The target is a STAS/SEC14 domain-containing protein from Hymenobacter.

Target sequence: MPATTPVSGFSSDYLTIDYRPDLHLLTLRWLRDVTFSELQAGFQAAHAAARTAGATRWLIDVRRRLEMDAVPSTWVANQLLPVVAAELPGTLQVAYLLAPARHEAIQTVPNLKNAVLQAQAPSQPYRLQVFIDEGEAVRWACSL

Starting binder sequence: NPGPRLTAEELAEVRALFAALMGEVTLADVRRIVELYEKARRAKDEMEVFNLSAAMELMAEKVKDDPEKRRILEEALQ

Every structure and binding effect described here came from a prediction model, not from a laboratory experiment.

## Candidate 1: F50L and E57F

This variant's affinity was estimated to be far below the starting design's. In the binder's third helix, F50 had rested against target A70, T74, N111, N114 and A115, and E57 against target V71. The variant had no reliable placement. Leucine may cover too little of that broad patch, although either swap could have been responsible.

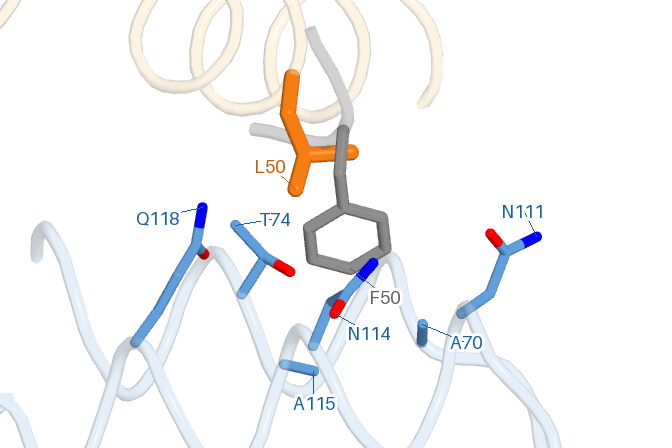
F50L near target A70, T74, N111 and N114, with the old side chain gray, the new one orange and target residues blue. The close-ups each come from a single predicted structure, whose polar contacts are dashed; the discussion ignores those that don't recur across predictions.

## Candidate 2: R15K

For R15K, the model expected binding to fall sharply. R15, in the binder's first helix, had only grazed target N78, yet lysine left the complex uncertain despite keeping the positive charge. So slight a contact did not explain the loss.

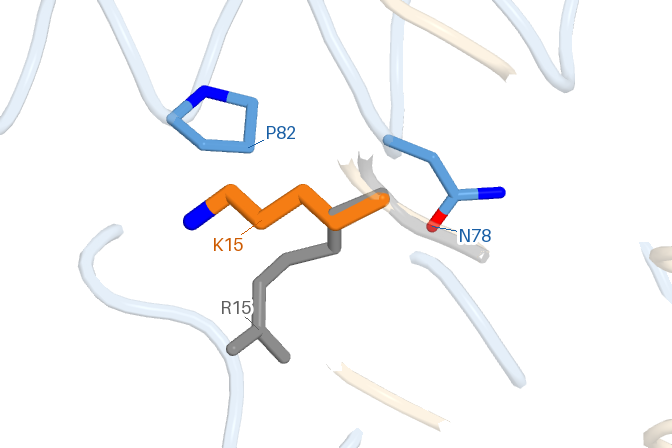
R15K laid onto the earlier pose, near target N78 and P82.

## Candidate 3: L11K and M47F

With L11K and M47F, affinity was predicted to drop steeply. Binder L11 had no lasting target contact, while M47 had lain against target N114 and Q118. No dependable pose emerged. A rigid ring may fit there less easily than flexible methionine, but the added lysine could also have mattered.

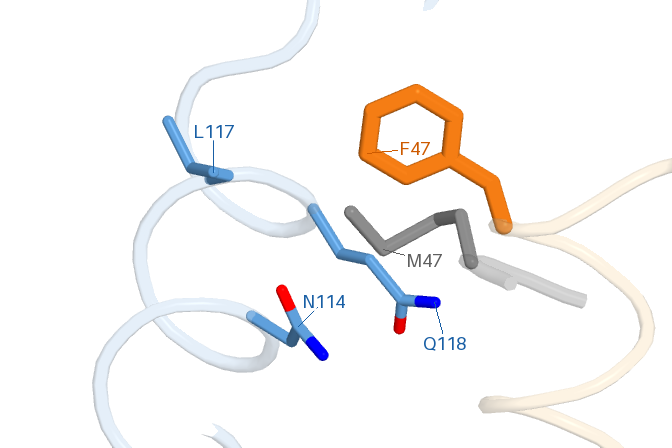
M47F beside target N114, L117 and Q118.

## Candidate 4: A54S and L58K

Together, A54S and L58K greatly diminished predicted binding, and the model could not settle on a complex. Binder A54 had touched target V71 and T74, and L58 had nestled against target F36, V71 and P72. A hydroxyl and a charge probably suited this largely nonpolar surface poorly.

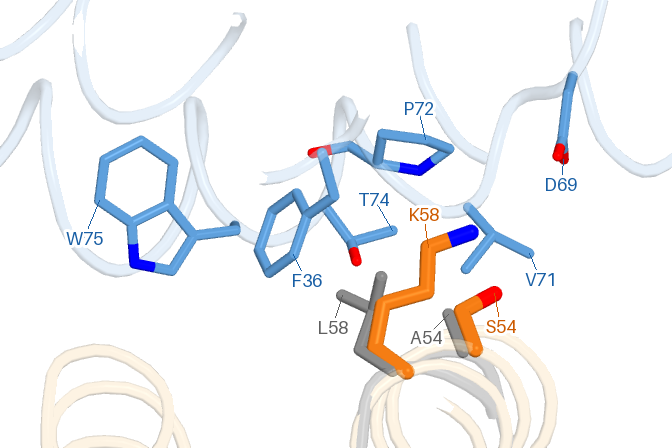
A54S and L58K laid onto the earlier pose, near target F36, V71, P72 and T74.

## Candidate 5: M22W

The M22W variant's estimated affinity was much lower than the starting design's. Binder M22 had packed against target W75 and Q79, whereas tryptophan gave no convincing pose. Its double ring may have been too bulky for a space that a slender methionine could follow.

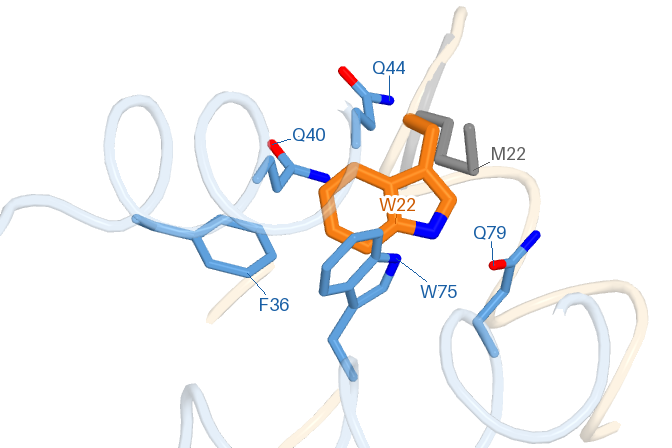
M22W laid onto the earlier pose, near target W75 and Q79.

## Candidate 6: I33A

For I33A, the model expected binding to rise substantially, making this the best design so far. Neither residue at this site in the binder's second helix held a target contact, but binder L21 gained one with target F36. The smaller side chain may have let the helices settle differently, an indirect effect.

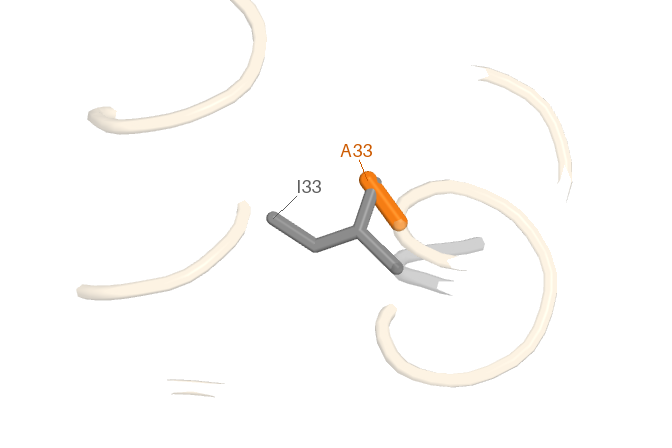
I33A, with no target residue close enough to draw.

## Candidate 7: F50Y and L58Y

Adding F50Y and L58Y to the I33A design was predicted to weaken binding severely. Binder F50 had covered the patch around target A70 and N111, and L58 the one around target F36. With no trustworthy pose, the cause stayed unclear, though tyrosine brought a hydroxyl to both sites and considerable bulk to the second.

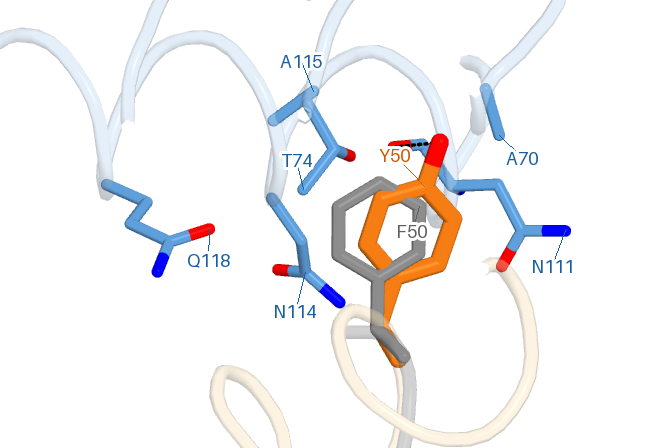
F50Y near target A70, T74, N111 and N114.

## Candidate 8: L21N and M22Q

L21N and M22Q together strongly reduced modelled binding and left the binder's position unresolved. Binder L21 had leaned on target F36 and W75, its backbone hydrogen-bonding to target Q40, while M22 had met target Q44 and W75. Two polar amides were probably poor replacements beside those aromatic rings.

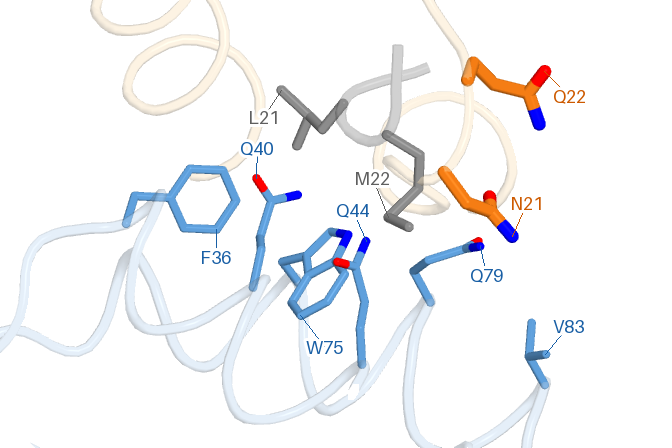
L21N and M22Q laid onto the earlier pose, near target F36, Q40, Q44 and W75.

## Candidate 9: R15Q and L21M

This variant's affinity was estimated to be far below that of the best design so far. Binder M21 kept leucine's contacts, and K62 gained packing on target F36. However, Q15 only brushed target N78, where arginine had by now packed and formed a hydrogen bond. That loss may have contributed, though the swaps were not separated.

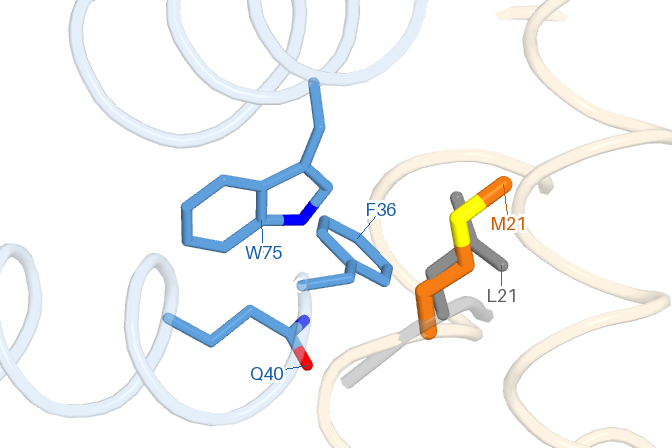
L21M beside target F36, Q40 and W75.

## Candidate 10: K62Q

For K62Q, the model expected binding to hold about steady, and the swap was not kept. Binder K62 had skimmed target F36 and Q40, while glutamine made no lasting contact. Binder R15 and L21 lost their hydrogen bonds, and M22 lost target Q44, suggesting that these contacts were dispensable.

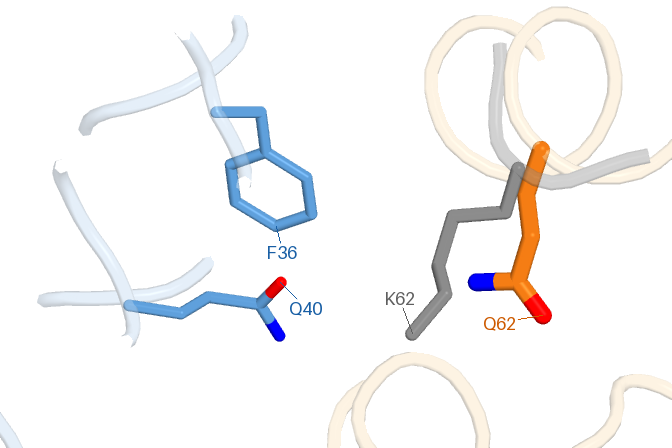
K62Q near target F36 and Q40.

## Candidate 11: R5P and N51V

With R5P and N51V, affinity was predicted to rise, and both were carried forward. Position 5, in a binder loop, stayed clear of the target. In the third helix, valine packed against target Q118, to which asparagine had hydrogen-bonded. Nonpolar packing may have served better there, or proline may have stiffened the loop.

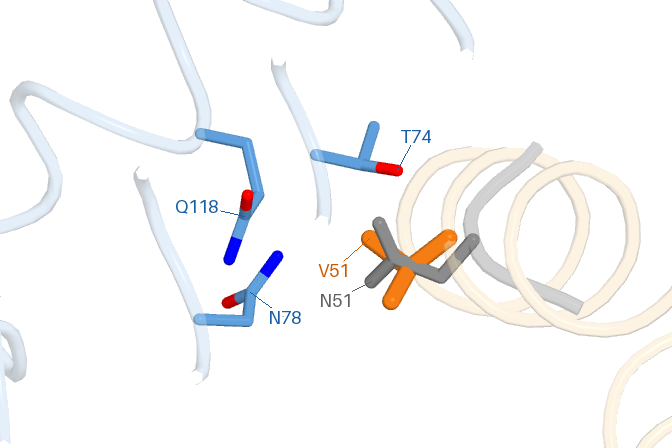
N51V near target T74, N78 and Q118.

## Candidate 12: R15N and A19L

The pair R15N and A19L greatly diminished predicted binding, leaving no credible pose. Binder R15 had packed and hydrogen-bonded with target N78, and A19 had just reached target Q79. Asparagine may have been too short, or leucine too large for the edge of the interface.

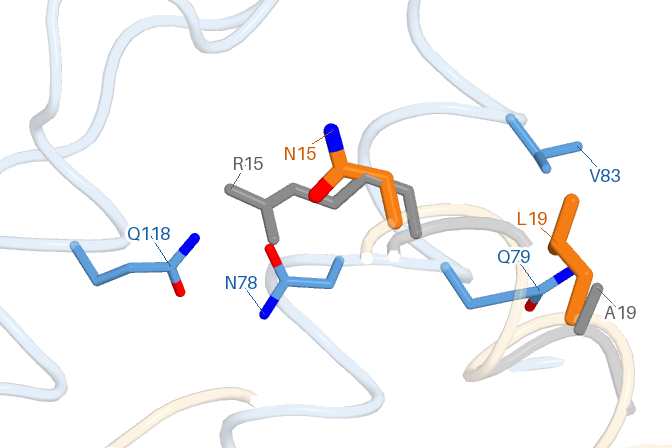
R15N and A19L laid onto the earlier pose, near target N78 and Q79.

## Candidate 13: L11E and A55L

This variant's estimated affinity exceeded that of the best design so far, and both swaps were kept. Neither binder position held a target contact before or after. Binder R15 even lost its bond and packing with target N78, and M22 its contact with target Q44. The contacts did not explain the gain, which may have arisen within the binder's fold.

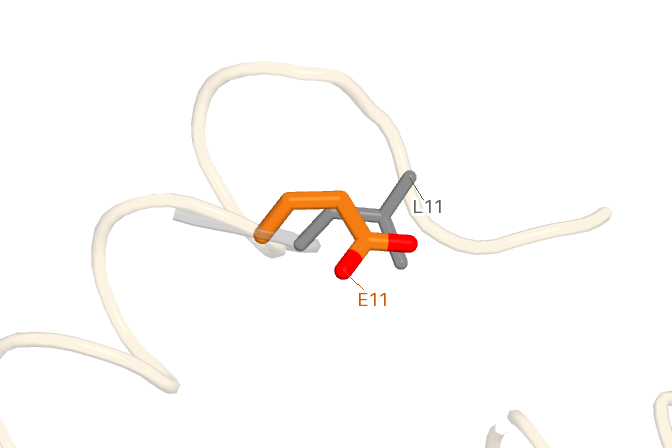
L11E, with no target residue close enough to draw.

## Candidate 14: A54F and E57V

For A54F and E57V, the model expected binding to fall sharply and found no dependable pose. Binder A54 and E57 had both rested on target V71, with A54 also meeting target T74. Phenylalanine may have crowded that close approach, while branched valine is shorter than glutamate and less suited to helices.

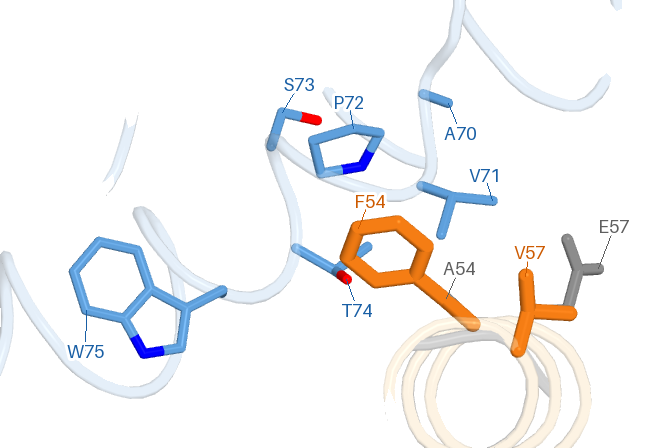
A54F and E57V laid onto the earlier pose, near target V71 and T74.

## Candidate 15: L58V

With L58V alone, affinity was predicted to drop steeply. Valine still touched target F36 and V71 but no longer reached target P72, and binder F50 lost target A70. Being nonpolar was apparently not enough here, and leucine's length and shape seemed to matter.

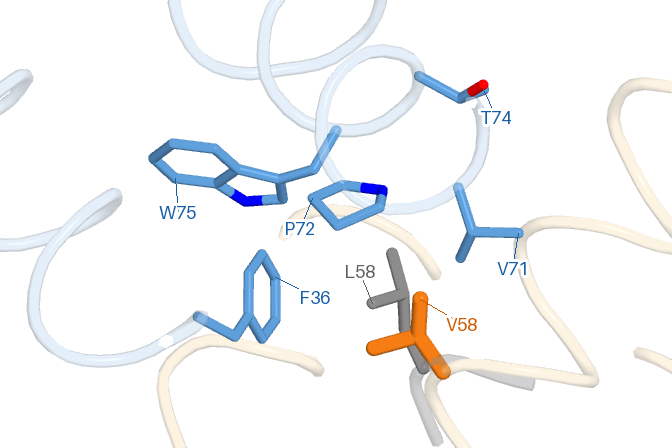
L58V near target F36, V71 and P72.

## Candidate 16: R15K and F18Y

R15K with F18Y strongly reduced modelled binding and left the pose uncertain. Binder R15 had only marginal contacts, whereas F18 had lain against target T74, W75, N78 and Q79. An added hydroxyl might fit badly there, but R15K had been damaging alone, so tyrosine's share was unknown.

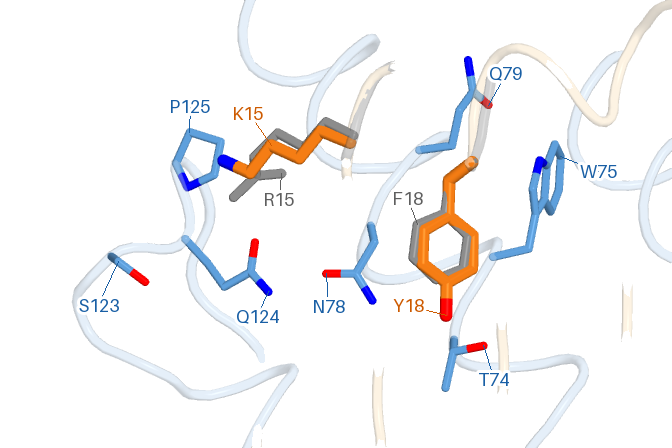
R15K and F18Y laid onto the earlier pose, near target T74, W75, N78 and Q79.

## Candidate 17: A19L and L58H

This variant's affinity was estimated to be far below that of the best design so far, and the binder sat differently. Binder position 19 moved from grazing target Q79 to packing on target A86. H58 hydrogen-bonded to the backbone of target N78, away from leucine's patch at target F36, V71 and P72. The new contacts apparently did not replace that hydrophobic anchor.

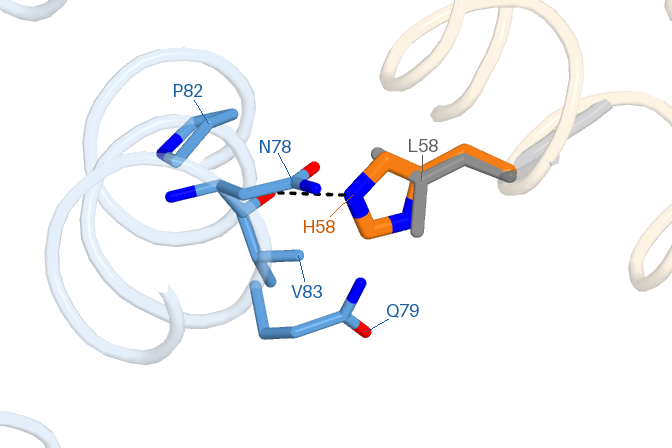
L58H near target N78, Q79, P82 and V83, with the old binder laid onto the new pose.

## Candidate 18: V51N and A54Q

For V51N and A54Q, the model expected binding to fall. Binder N51 only brushed target Q118, where valine had packed. Q54 kept target T74, but binder positions 54, 57 and 58 all lost target V71, and F50 traded target A70 for Q118. Binder E61 and K62 gained contacts with target F36, seemingly without compensating. The longer glutamine may have nudged the helix aside.

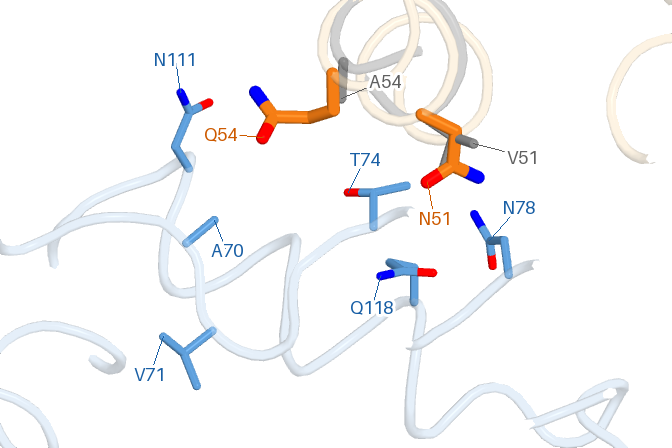
V51N and A54Q near target V71, T74, N78 and Q118.

## What this target wants

The best design overall was candidate 13, carrying R5P, L11E, I33A, N51V and A55L. Its interface was confidently modelled, and its predicted binding was far stronger than the starting design's.

Final binder sequence: NPGPPLTAEEEAEVRALFAALMGEVTLADVRRAVELYEKARRAKDEMEVFVLSALMELMAEKVKDDPEKRRILEEALQ

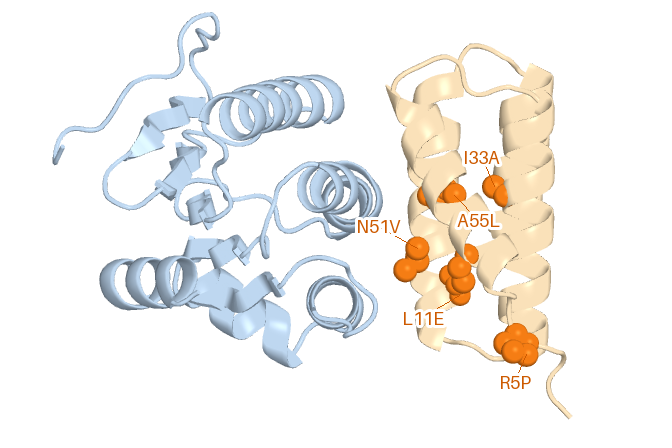
The final complex, with the target pale blue, the binder pale orange and changed side chains as orange spheres.

The predictions favored a largely nonpolar face built from two binder helices. On the first, aromatic F18 and aliphatic L21 and M22 surrounded target W75. On the third, flexible M47 and compact V51 met target Q118, the F50 ring spanned target A70 to A115, small A54 and longer E57 met target V71, and L58 reached target F36, V71 and P72.

Single swaps argued most clearly against shortening L58, putting tryptophan at 22 or replacing R15 with lysine. Paired swaps suggested, less firmly, avoiding polar groups at 21, 22, 54 and 58, bulk at 19 and 54, and changes to F50. With that face preserved, the predictions favored exploring positions away from the target, where alanine at 33 gave the largest step forward.